# Designing a minibinder against a Stenotrophomonas LprI-like protein

The target is the lysozyme inhibitor LprI-like N-terminal domain-containing protein from Stenotrophomonas.

Target sequence: MDCDGTPCRPDDSYNRANLRAQYKACTAASGGLTTAIQACMDEEFHWQQARLRNAWETIADGPDSEFKDKLADEQAAYMRDTDSHCRIDPASQGQDQLLDAQSCRINRYANRADVLEKLINK

Starting binder: MSDKERELALLMLREEVQDEAERSGGKSEAEVLEEIFQRKAKKNPRRFQRSYYYAAQELGLDIDLDDLSNREDIREAARKILEKLREAQ

Computed backbone of the complex, before any changes:
Amino acid sequence: MDCDGTPCRPDDSYNRANLRAQYKACTAASGGLTTAIQACMDEEFHWQQARLRNAWETIADGPDSEFKDKLADEQAAYMRDTDSHCRIDPASQGQDQLLDAQSCRINRYANRADVLEKLINK
Amino acid sequence: MSDKERELALLMLREEVQDEAERSGGKSEAEVLEEIFQRKAKKNPRRFQRSYYYAAQELGLDIDLDDLSNREDIREAARKILEKLREAQ
């Protein structure tokens, strides 16, 4: 179903996501320091981004099909929607919103990687 | 490979380059793209050729990716693709 100008999942930063234990340990060890938390998030985003990329590449190695074409289109749309949904307005938002935006991106990529990996495993 | 797959490959390449350049703390996007291409070409040459040979053609780049056994050719291809990706933005 088309979500009329609103994301179907309005703020994935609050959704459960399958994130690494080392990310959780990293944030727990940060002492609440924003720059330390940002470093933890950058490492987890790097890992989840690579995970998502690898899942797509596995699917792409399969036979050409209308399903694969639709999936590629959906994947590009999902990544662009994530950029739009998980961004801050630099004119009105600050450092706390940067953390929220990056958490949003991490969670969305992890959830999307779960979806693609299920397609591979079926 | 469909046009949708080519578009997605370029989107993911831009993302990967940006991420690795930011994390490197000193490498240029060109250096990063060369490293990514070398890694991808060695890991899965058929996937690399399919993903980026056709993507280069979609961008209108005059790059011969058939001979990627040579580091200088990979570096030159990476630089040209990066220049076109920046122009397309």

Every structure and outcome here comes from computation, so the affinities are predictions and have not been measured.

## 1. What does proline do in the binder's second helix?

K40P is predicted to bind more weakly than the starting design. The binder's Lys40 forms a salt bridge with target Glu57, although it also lies near the positive Arg53. Proline makes no lasting contact, and binder Arg47 loses its own bridge to Glu57. New contacts elsewhere, including a hydrogen bond from binder Ser51 to Glu57, apparently fail to compensate. Proline may also strain the helix. The starting design remains the parent.

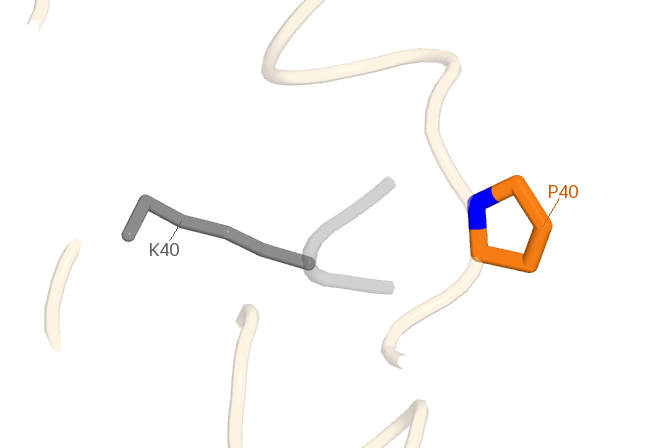
K40P, with the old binder laid onto the new pose, the old side chain gray and the new one orange; target residues, blue in these close-ups, are too distant to appear. Each close-up shows one of several predicted models, with close polar atoms joined by dashes; only those that persist from model to model count as bonds in the text.

## 2. How does tryptophan fare at position 8?

With L8W, predicted affinity is far lower. Leu8, in the binder's first helix, nestles among target Trp56, Ala72, Gln75 and Ala76. The mutant cannot be placed reliably on the target, so there are no new contacts to interpret. A reasonable inference is that this site suits leucine's size and greasy character, and cannot accommodate a broad, rigid ring.

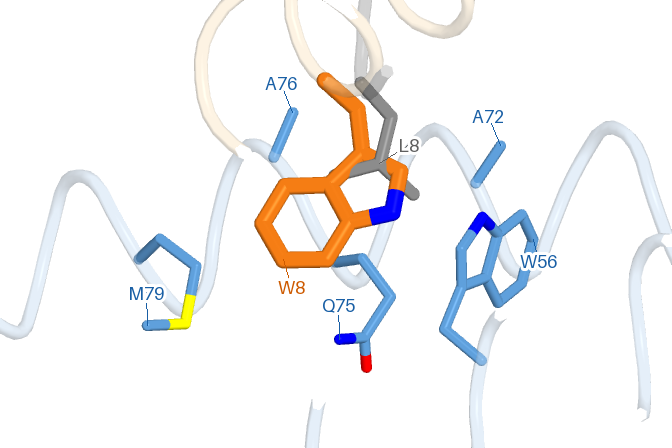
L8W with target Trp56, Ala72, Gln75, Ala76 and Met79.

## 3. What happens when the charge at position 16 is reversed?

E16K makes a poorer predicted binder. Glu16, on the binder's first helix, lies against target Arg53 and forms a salt bridge with it. Lysine still touches that arginine but puts positive charge beside positive charge. Trading attraction for repulsion probably explains the result, which a new bridge between binder Arg50 and target Glu57 does not rescue.

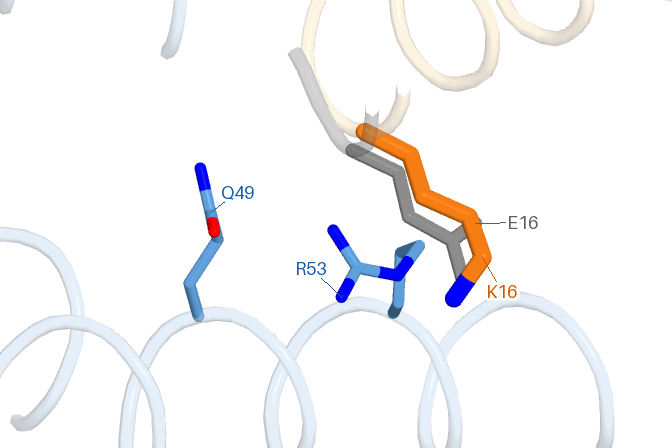
E16K with target Gln49 and Arg53.

## 4. Does asparagine at position 50 change anything?

R50N leaves predicted affinity about where it was. Neither arginine nor asparagine at this position in the binder's third helix holds a consistent contact with the target. Nearby, binder Asn44 gains a hydrogen bond to target Asp61, while binder Arg47 gives up its bridge to Glu57 and bonds to the backbone of Ala60. These shifts seem to balance out, and the parent is kept.

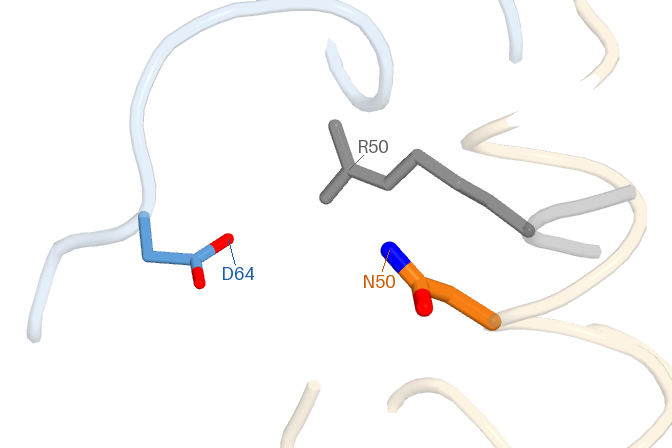
R50N with target Asp64.

## 5. What comes of lengthening the acid at position 19?

D19E is predicted to bind about as tightly as the parent. Asp19, on the binder's first helix, hydrogen-bonds to target His46 and touches both His46 and Gln49. Glutamate carries the same charge one carbon farther out and retains only the contact with Gln49. That suggests the bond to His46 is dispensable, though the mutation offers no gain and is not kept.

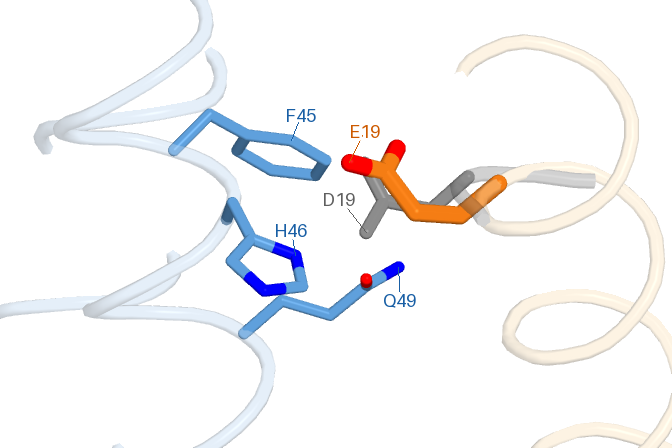
D19E with target Phe45, His46 and Gln49.

## 6. How does threonine compare with arginine at position 23?

The R23T mutation is computed to be unfavorable. From the far end of the binder's first helix, Arg23 reaches target Glu43 to form a salt bridge and rests against His46. Short, neutral threonine keeps only the His46 contact. Binder Asp19 also moves its hydrogen bond from His46 to Gln49. Since D19E lost the His46 bond without a penalty, the missing salt bridge is the likelier cause.

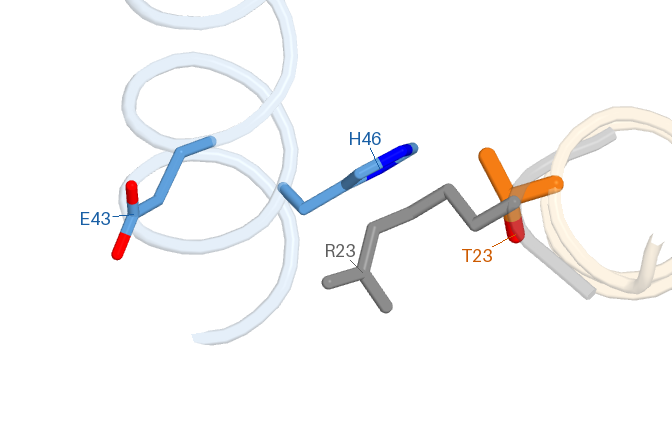
R23T with target Glu43 and His46.

## 7. What does methionine do at position 11?

Predicted affinity hardly moves with L11M. Leu11, in the binder's first helix, covers target Ala76 and Met79. Methionine, similarly hydrophobic but longer and more flexible, preserves those contacts and also reaches Arg80. Either side chain appears adequate for this nonpolar patch, and the parent stays unchanged.

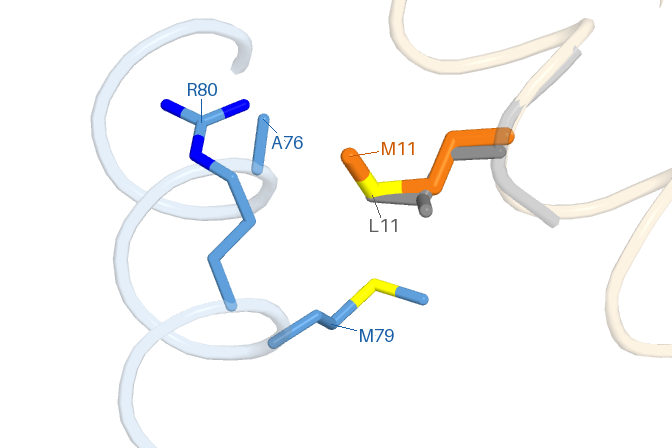
L11M with target Ala76, Met79 and Arg80.

## 8. What if position 47 carries histidine?

R47H is neither a better nor a poorer predicted binder. Arg47, in the binder's third helix, makes salt bridges with target Glu57 and Asp61. Histidine still leans on Glu57 and offers Asp61 a hydrogen bond, as binder Asn44 now does too. This acidic patch seems to accept hydrogen bonding in place of charge pairing. The parent keeps arginine.

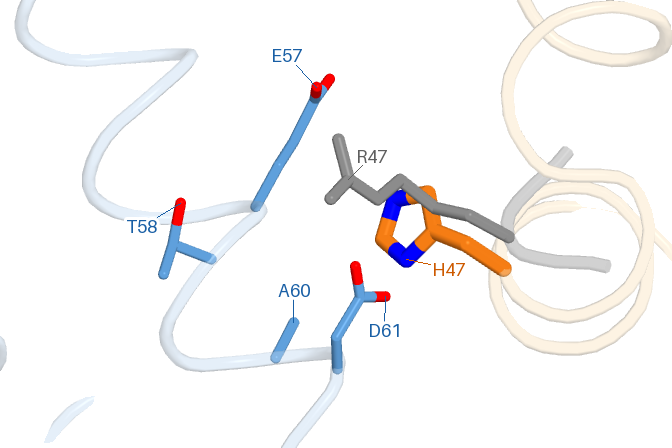
R47H with target Glu57, Thr58, Ala60 and Asp61.

## 9. Does swapping arginine for lysine matter at position 79?

R79K is computed to be essentially neutral. This position lies in the binder's fourth helix, where neither side chain engages the target. The swap preserves the positive charge and changes no contacts elsewhere, so the interface has little reason to respond. It is not carried forward.

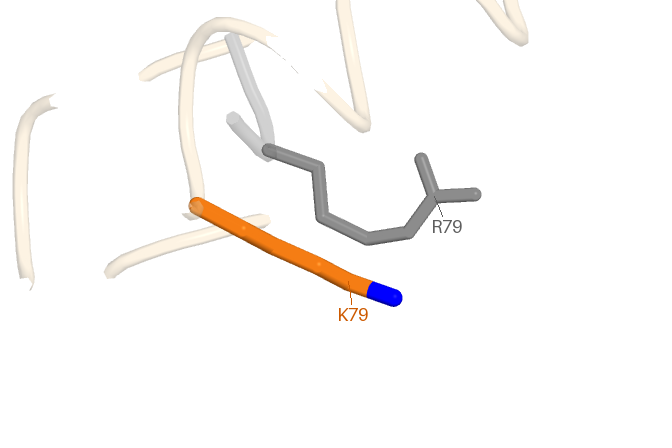
R79K, with no target residue near enough to be drawn.

## 10. How does proline fare near the start of the first helix?

E5P lowers predicted affinity. The binder's Glu5 forms a salt bridge with target Lys68, despite sitting near the acidic Asp64 and Asp69. Proline loses the bridge but touches Lys68 and Ala72, and its backbone hydrogen-bonds to Trp56.

Farther along the helix, binder Leu8 loses contact with target Ala72, and binder Leu11 with Ala76 and Met79. Proline may therefore reseat the helix, sacrificing hydrophobic packing that is worth more than the local gains.

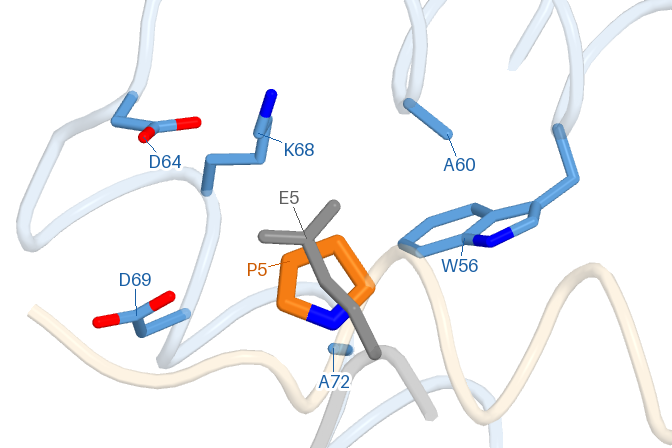
E5P with target Trp56, Ala60, Asp64, Lys68, Asp69 and Ala72.

## 11. What happens with serine at position 11?

The L11S design is predicted to bind more weakly. Where the binder's leucine covers target Ala76 and Met79, small, polar serine makes no sustained contact. Its neighbors on the first helix suffer too: Met12 parts from target Met79, and Glu15 no longer rests against target Tyr109. Together with the tolerated methionine, this suggests that position 11 needs hydrophobic bulk.

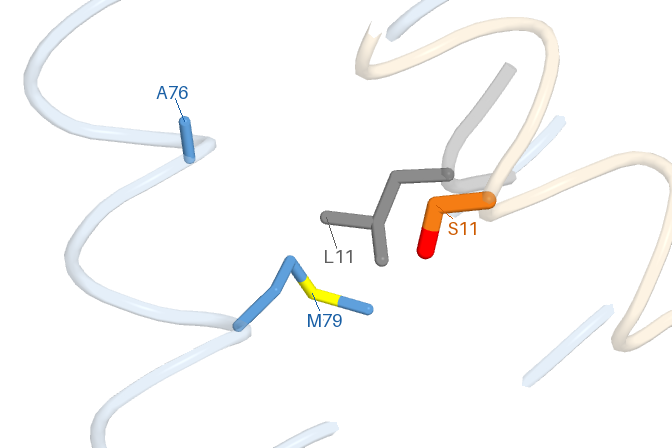
L11S with target Ala76 and Met79.

## 12. Does arginine differ from lysine at position 4?

With K4R, predicted binding is much the same. Lys4, near the start of the binder's first helix, lies against target Asp73 and forms a salt bridge with it. Arginine does exactly that job, as might be expected of another long, positive side chain. The parent keeps lysine.

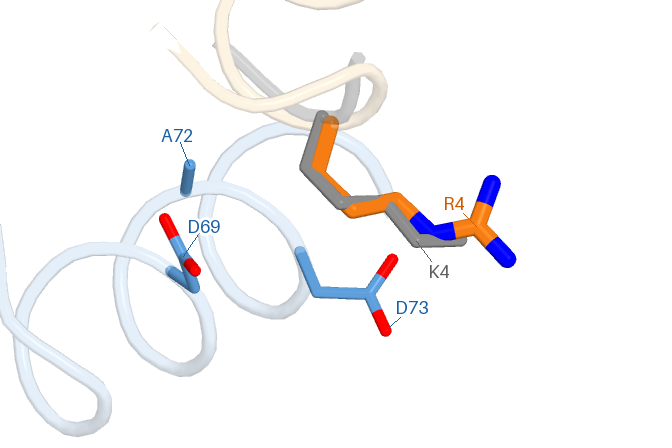
K4R with target Asp69, Ala72 and Asp73.

## 13. What does threonine do at position 47?

R47T has about the same predicted affinity as the parent. The binder's salt bridges to target Glu57 and Asp61 disappear, but threonine still touches Glu57 and hydrogen-bonds to Asp61. This mirrors histidine, and suggests that a polar contact suffices here, perhaps because exposed salt bridges must compete with water. Arginine again stays.

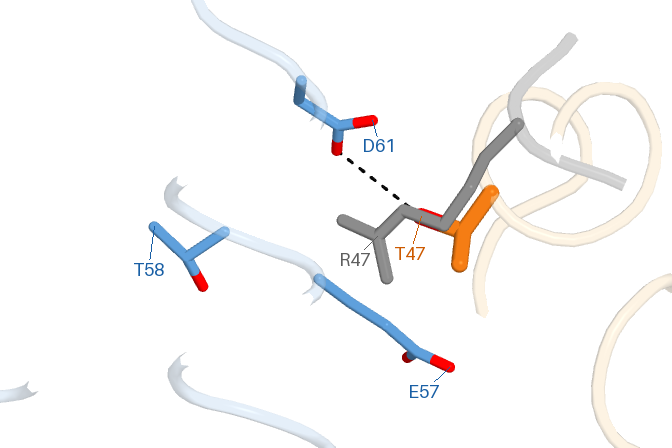
R47T with target Glu57, Thr58 and Asp61.

## 14. How does glutamine fare at position 8?

L8Q is a far poorer predicted binder. As with tryptophan, no trustworthy model of the complex emerges. Glutamine is close to leucine in size, but it would bring a polar amide into the site lined by target Trp56, Ala72, Gln75 and Ala76. Taken together, the two mutations imply that this first-helix position needs both the shape and the hydrophobicity of leucine.

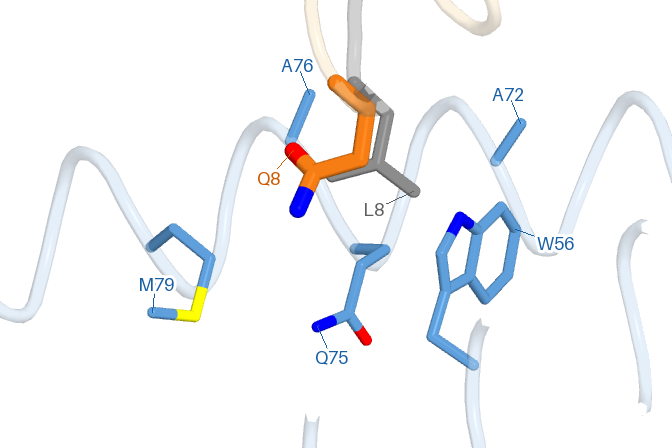
L8Q with target Trp56, Ala72, Gln75, Ala76 and Met79.

## 15. What does a positive charge do at position 2?

S2K is predicted to bind more tightly. Ser2, in the loop before the binder's first helix, hydrogen-bonds to target Asp69. Lysine instead forms a salt bridge with Asp64, plausibly a good match for a region where the target's acids also face the binder's negative Glu5.

Other changes may contribute: binder Glu15 gains contact with target Gln49 and is no longer close to the like-charged Asp83, and binder Arg47 gains a hydrogen bond to target Asn54. This design becomes the new parent.

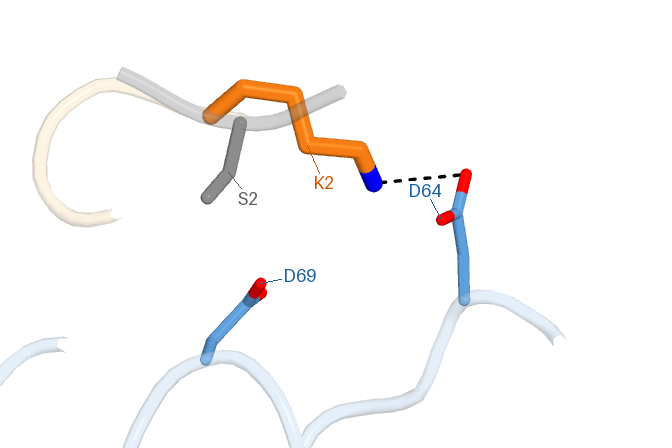
S2K with target Asp64 and Asp69.

## 16. What does an aromatic ring do at position 11?

Added to the S2K parent, L11F raises predicted affinity. In that parent, binder Leu11 touches target Ala76, Met79 and Arg80, whereas phenylalanine contacts only Met79. The binder also loses the salt bridges from Lys4 to target Asp73 and from Lys40 to target Glu57, along with Met12's contact with Met79.

The contacts alone do not explain the gain. Aromatic rings often pair well with methionine, and a larger hydrophobic surface would fit the pattern set by serine, leucine and methionine at this position. The mutation is kept.

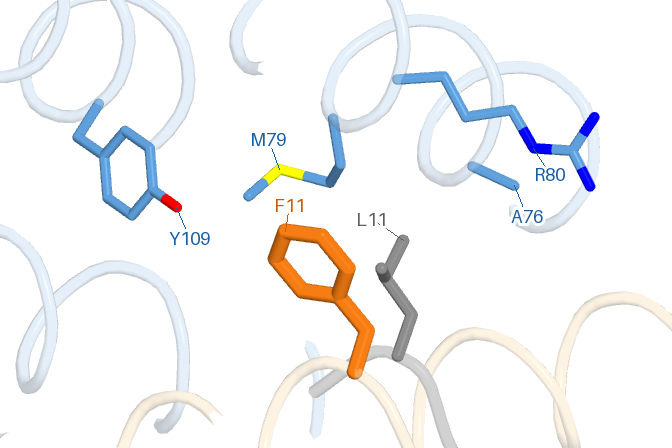
L11F with target Ala76, Met79, Arg80 and Tyr109.

## The resulting design

The best design overall combines S2K and L11F. It is predicted to bind far more tightly than the starting binder, and its interface is modelled with confidence.

Final binder: MKDKERELALFMLREEVQDEAERSGGKSEAEVLEEIFQRKAKKNPRRFQRSYYYAAQELGLDIDLDDLSNREDIREAARKILEKLREAQ

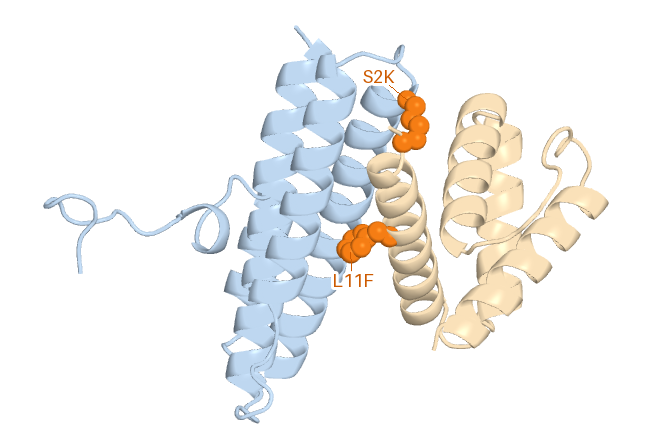
The whole final complex, with the target pale blue, the binder pale orange and the side chains changed by S2K and L11F as orange spheres.

## What does this target want from a binder?

The predictions favor a hydrophobic stripe along the binder's first helix. Leu8 is the most sensitive position tested, sitting among target Trp56, Ala72, Gln75 and Ala76. Position 11 favors a large nonpolar side chain against target Met79, with phenylalanine the best of those tried. Binder Met12 and Glu15 extend the interface to target Trp56 and Tyr109, respectively, though neither was varied.

Around that stripe, the predictions favor complementary charges on the binder: lysine at position 2 for target Asp64, glutamate at 16 for Arg53, and arginine at 23 for Glu43. There is more freedom at position 47, where each polar side chain tried reaches target Asp61, and the substitutions at binder positions 4, 19, 50 and 79 make little difference.

The changes they disfavor are a bulky ring or polar amide at position 8, a small polar residue at 11, a positive charge at 16, a short neutral side chain at 23, and proline at helical positions 5 and 40.